Side-chain swaps in a minibinder against D-aminoacyl-tRNA deacylase

The target is D-aminoacyl-tRNA deacylase from Bacillus cytotoxicus: MRVVLQRSKEASVTVDGEIVGQIPFGLTLLVGITHEDTEQDAAYIAEKIANLRIFEDENGKMNHSILDVKGQVLSISQFTLYGDCRKGRRPNFMNAAKPDYAERLYDFFNEEIRKQGLHVETGKFGAMMDVSLVNDGPVTLIVESK

The starting binder is: GVERLLSIEEVVEAIQRLEKEYPNWEVRHLRLDPKKDSMTITLVMREGGKERTIRFVLTPKGLSFKVEEEN

Backbone model:
């Protein structure tokens, strides 16, 4: 399981002209799930995201986690951006996460983040989404469970 | 030919490349289109009370320039 995280000031997601999720400050996540991913993978990443020291302290050093700064999470599913297809092979959608499984694991992942003590806002699974954000930094990282 | 879905690795690489090539510009907007297997990345820069905008489209075939605008 892999997650792109972007440190954000205010951020929002719009579907069909309406804001369906927004945060004032924290992290915007693009979440990629494969058919091989499990609840253990999701829980591992959720805990890691909550505890990464990627926010500056009063001396400008990255000693604070999103929990320390009381940031919130905007979580966006990117299942169409991640498939079981490698260079030199045809796409195999049977090996990509099935939509039902992907959505349940994505929901589980978001709940695992909430269990860390974080407020999580989401987009709409499977919809075209417009994500608006104000960068904070910038700080962009990949977090992966493998 | 072989078709690939846009991977999360390609998204990270594209964003990081754009931040490096356009260091005074900010990623302001991402449009995710699951039907086209694409992401539109919008960068902005504020200069002299005007906002300049450039857009790129990322697909499995790579990152391509789409448009530059000024308000």
């Amino acid at each position: 399981m892999r997650v792109v995280l972007q440190r954000s000031k205010e951020a929002s997601v719009t579907v069909d002209g309406e804001i369906v999720g927004q945060i004032p400050f924290g992290l915007t996540l693009l979440v990629g799930i494969t058919h091989e991913d499990t609840e253990q993978d999701a829980a591992y990443i959720a805990e890691k995201i909550a505890n990464l020291r990627i926010f500056e302290d009063e001396n400008g050093k990255m000693n604070h986690s999103i929990l320390d700064v009381k940031g919130q999470v905007l979580s966006i599913s990117q299942f169409t951006l991640y498939g079981d297809c490698r260079k030199g092979r045809r796409p195999n959608f049977m090996n990509a996460a099935k939509p039902d499984y992907a959505e349940r694991l994505y929901d589980f992942f978001n709940e695992e983040i909430r269990k860390q003590g974080l407020h999580v806002e989401t987009g709409k699974f499977g919809a075209m989404m417009d994500v608006s954000l104000v960068n904070d930094g910038p700080v962009t990282l990949i977090v992966e469970s493998k | 030919g072989v078709e690939r879905l846009l991977s999360i690795e390609e998204v990270v690489e594209a964003i990081q490349r754009l931040e490096k090539e356009y260091p005074n510009w900010e990623v302001r907007h991402l449009r995710l289109d699951p039907k086209k297997d694409s992401m539109t990345i919008t960068l902005v820069m504020r200069e002299g009370g005007k906002e300049r905008t450039i857009r790129f489209v990322l697909t499995p075939k790579g990152l391509s320039f789409k448009v530059e605008e000024e308000n």

All structures and effects described here come from computation, not from experiment.

W25Y/V27S/H29K, applied to the starting design, yields a far tighter predicted binder. Y25 rests against target N135 and makes a backbone hydrogen bond to it, where tryptophan had no lasting contact. S27 trades a backbone bond to N135 for contact with target V134, while binder E26 now pairs with the N135 backbone. K29 keeps only target S132, losing histidine's hydrogen bond to D130. Better pairing of binder and target strands may explain the gain, though no single swap can be credited. This variant becomes the template, the design on which further swaps are made.

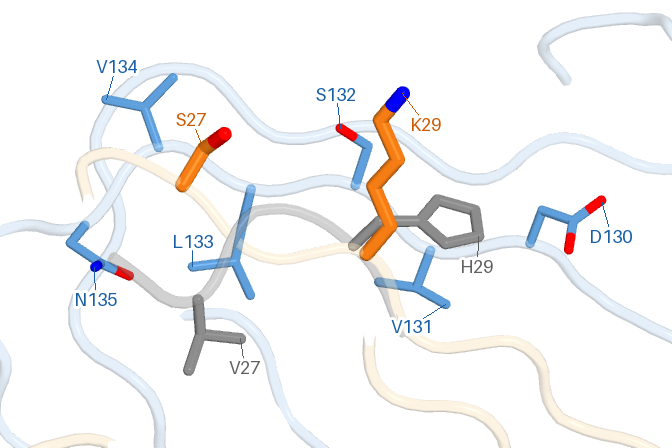
H29K and V27S beside target D130 to N135, with old side chains gray, new ones orange and target residues blue. Throughout, dashed lines are the polar contacts of just the one model drawn; the description keeps to bonds found in a majority of the models.

With I8L/E19Q, the binder is predicted to grip the target about the same. L8 still touches target R2 and V4, exchanging L81 and I142 for Q78. Q19 stays against target P138 but loses the hydrogen bond to T140. Both swaps preserve size, which may be why they are tolerated. The template is unchanged.

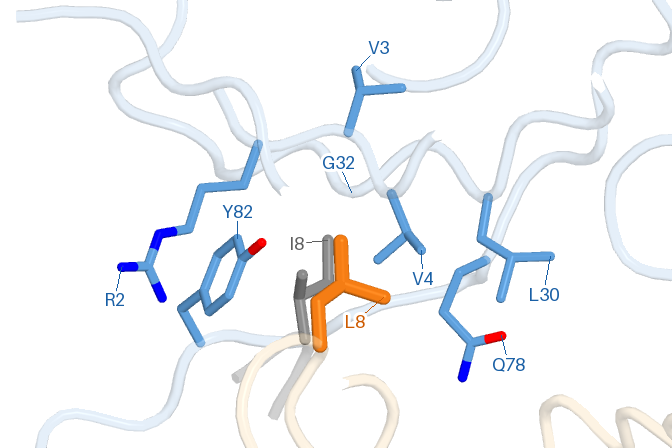
I8L among target R2, V4, L30 and Q78.

Variant S7M/I15Y/S27F shows essentially no change in modelled affinity. M7 lies against target L81, Y82 and G83, a loop that serine only grazed. Y15 leaves target T140 for V4, Q6 and L30, and F27 leaves V134 for Q6 and N135. The binder shifts, and its I8 and V12 both lose target V4, so the added bulk seems to trade old contacts for new. The swaps are dropped.

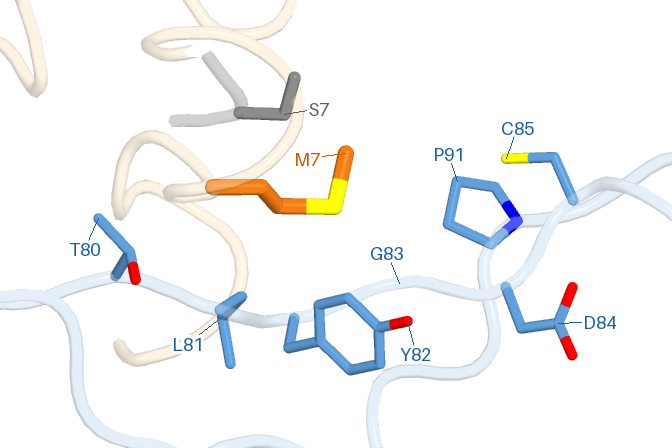
S7M beside target L81, Y82 and G83.

Following I8Y/L32H/D33M, the target is expected to be bound about as well as by the template. Y8 adds hydrogen bonds to the target backbone at R2, V4 and L30, which an isoleucine side chain cannot make. However, H32 loses the backbone pairing with target M129, M33 lets go of M128, and the binder moves. These changes plausibly cancel, and the template stays.

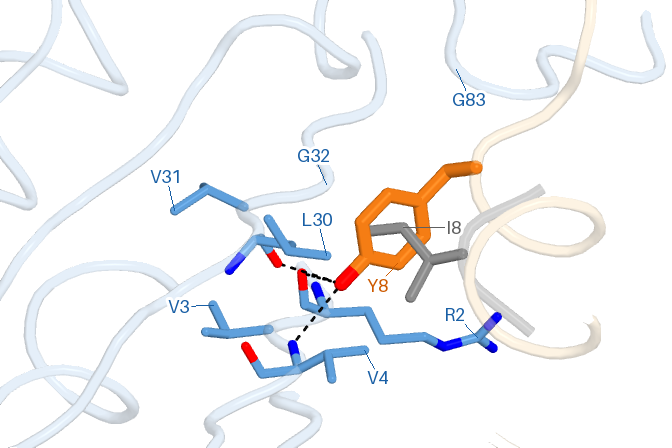
I8Y among target R2, V4, L30, V31 and G32.

L5P/V12F/R28M, applied to the template, yields a tighter predicted binder. On the binder's helix, F12 keeps valine's contacts with target V4 and I142 and extends to T140 and L141. M28 gives up arginine's hydrogen bonds to target Q6 and N135 but stays paired with L133. P5, like the leucine before it, hardly meets the target. An aromatic ring covering more of a largely hydrophobic surface is a likely contributor, though it is not tested alone. All three swaps are carried forward.

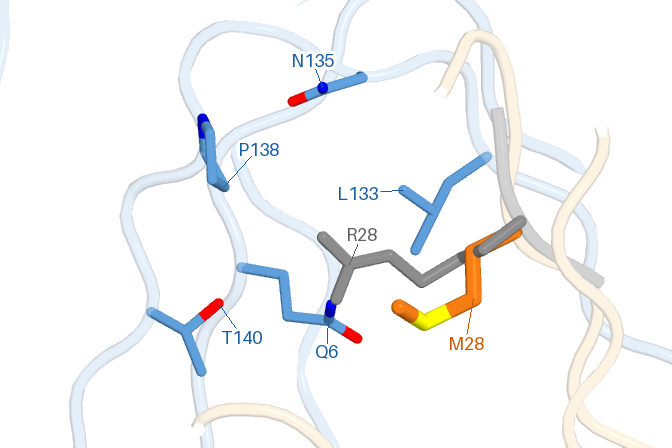
R28M near target Q6, L133 and N135.

With P5Y/E19F, the binder is predicted to grip the target worse. Y5 reaches target P91 and F93, but F19 merely leans on T140, unable to make glutamate's hydrogen bonds to Q6 and T140. The binder repositions: its E9 loses a salt bridge to target R2, and its I8 and F12 leave V4. Either ring could be unseating the helix, and neither is kept.

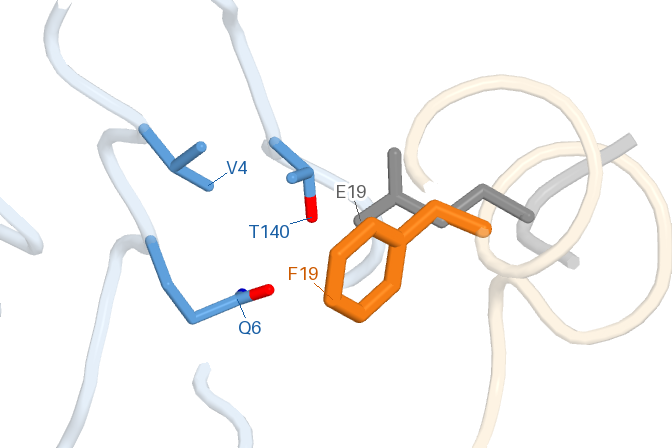
E19F near target V4, Q6 and T140, with the old binder laid onto the new pose.

Variant P5D/I15V brings no clear change in computed affinity. D5 hydrogen-bonds to target T80 and the backbone of Y82, which proline only brushed. The shorter V15 nearly loses isoleucine's hold on target Q6 and T140. New polar bonds may offset the lost packing, and the template stands.

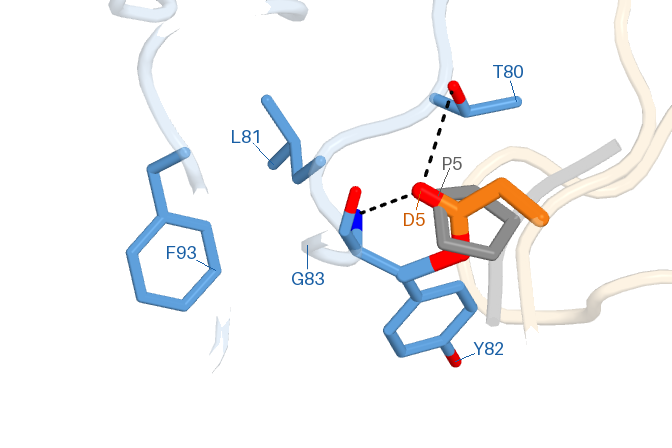
P5D beside target T80 and Y82.

Following L6M/P34H, predicted binding is about as good as the template's. Binder position 6 stays marginal with either side chain. H34 hydrogen-bonds to target Q78 and keeps M128, but leaves A127, and nearby binder L32 loses its backbone pairing with M129. The new bond appears to come at the strand's expense. Neither swap is retained.

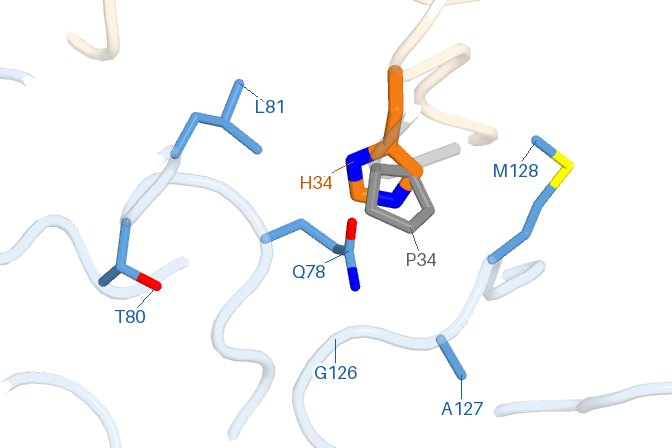
P34H near target Q78, A127 and M128.

E26D/K29I yields a slightly tighter predicted binder. D26 makes the same backbone bond to target N135 as glutamate did. I29 settles against target S132, which lysine only skimmed. Beta-branched residues such as isoleucine suit strands, which might help, but the contacts explain little. This variant becomes the template.

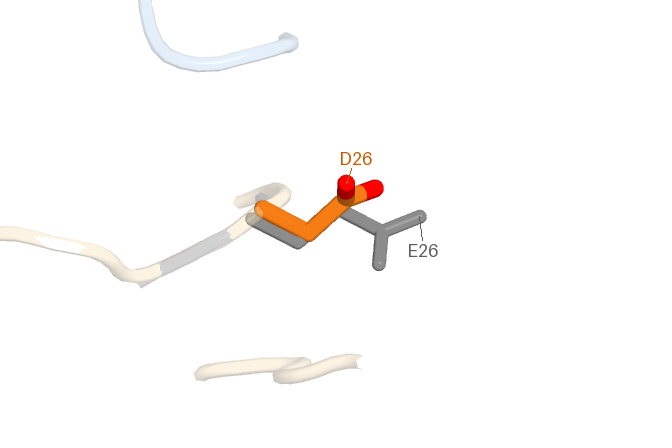
E26D, with no target residue close enough to be drawn.

With S7N/Y25L/R31N, the modelled grip is about the same. N7 finds target C85, where serine had no stable partner. L25 still touches target N135 but loses its backbone bond there, and N31 replaces a salt bridge to target D130 with a neutral hydrogen bond. New contacts near the binder's N-terminus may compensate. The template is kept.

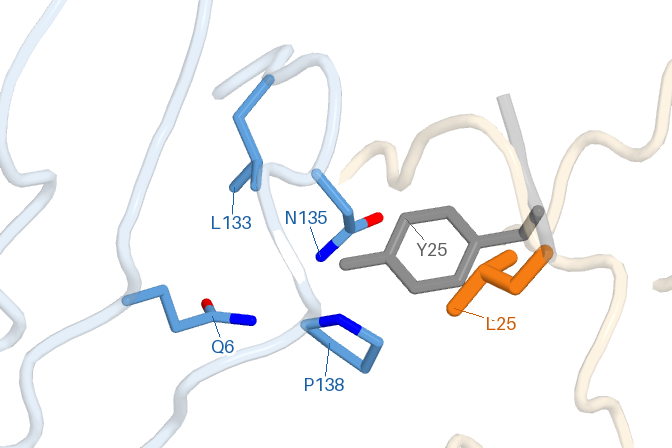
Y25L near target Q6, L133, N135 and P138.

Variant I8M/V11I gives a slight gain in predicted affinity. M8 keeps target R2, V4 and V31, loses V3, and adds L30, G32 and Q78. I11 also meets target Q78, whereas valine only grazed L30. A flexible methionine and a slightly larger neighbor probably fill the space between helix and target more fully. Both swaps enter the template.

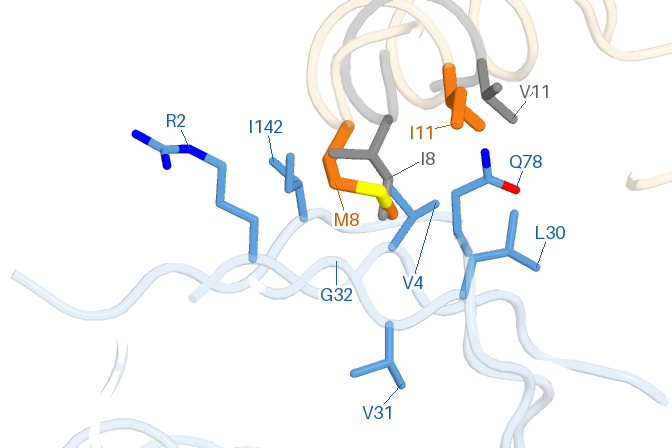
I8M and V11I among target R2, V4, L30, G32 and Q78.

Following Q16V/I29K/L30M, the target is expected to be bound worse than by the template. V16 sits more firmly on target T140 than glutamine did, and K29 still touches S132. M30 keeps its backbone bond to target V131, but its packing moves from target L30 to V131. Elsewhere, binder L32 loses target Q78, and binder P5 loses T80 and F93. These contacts single out no cause, and the swaps are discarded.

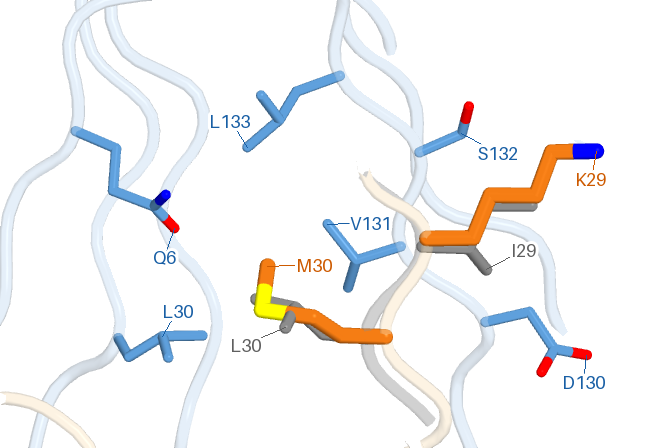
L30M and I29K near target L30, V131 and S132.

D26E/L30M yields a binder predicted to be roughly equivalent to the template. E26 preserves the backbone bond to target N135. M30 again pairs with target V131, this time touching both it and target L30. Methionine therefore seems tolerable here and is unlikely to explain the previous loss alone. The template does not change.

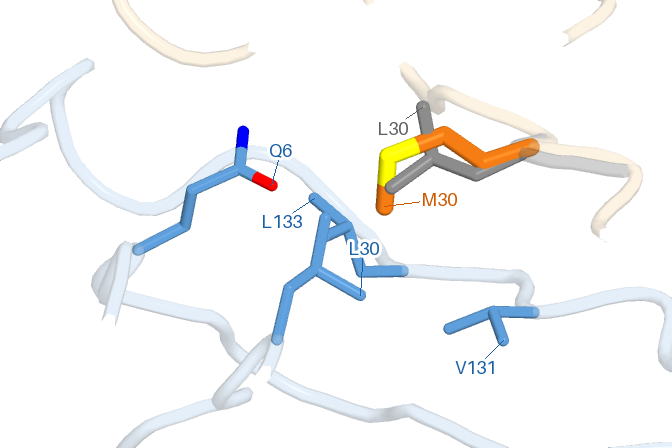
L30M among target Q6, L30, V131 and L133.

With D26E/I29K, the binder is predicted to grip the target about the same. E26 still pairs with target N135, and K29 moves from S132 to D130. This undoes E26D/K29I at no clear cost, suggesting that their benefit is marginal or depends on context. It also points to Q16V, or the combination, as the source of the loss with Q16V/I29K/L30M. The template keeps D26 and I29.

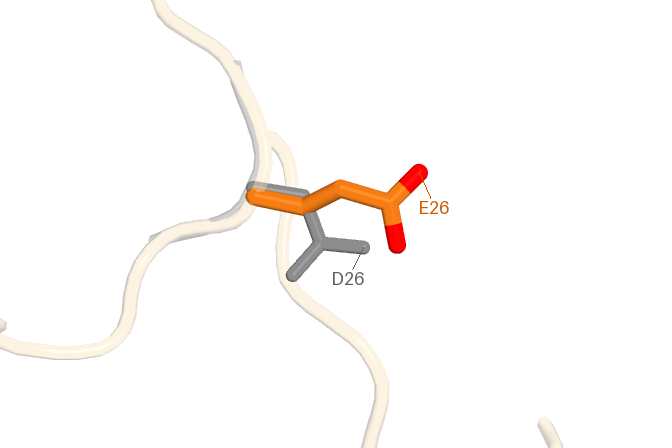
D26E, with no target residue near enough to be shown.

The best design carries L5P/I8M/V11I/V12F/W25Y/E26D/V27S/R28M/H29I. It is predicted to bind far better than the starting design, with a confidently modelled interface: GVERPLSMEEIFEAIQRLEKEYPNYDSMILRLDPKKDSMTITLVMREGGKERTIRFVLTPKGLSFKVEEEN

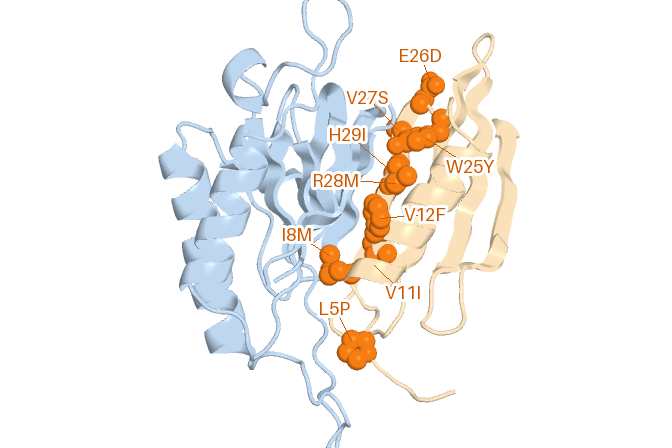
The whole final complex, with the target pale blue, the binder pale orange and side chains that differ from the start as orange spheres.

The predictions favor a binder that pairs a strand with the target's and lays a helix alongside. Binder positions 26, 28, 30 and 32 make backbone bonds to target N135, L133, V131 and M129. The favored strand has aspartate or glutamate at 26 and hydrophobic side chains at the other three. Tyrosine at 25 and serine at 27 belong to the largest gain, although leucine and phenylalanine, respectively, are tolerated alongside other swaps.

On the helix, the predictions favor hydrophobic residues at 8, 11, 12 and 15, notably methionine at 8 near target V4 and L30, and phenylalanine at 12 over V4 and I142. Glutamates flank this patch, with binder E9 bridging to target R2 and binder E19 hydrogen-bonding to Q6 and T140. The combinations to avoid are P5Y/E19F and Q16V/I29K/L30M. Extra contacts with the target's loops bring no predicted benefit when they come at the cost of strand pairing or the helix's seat on target V4.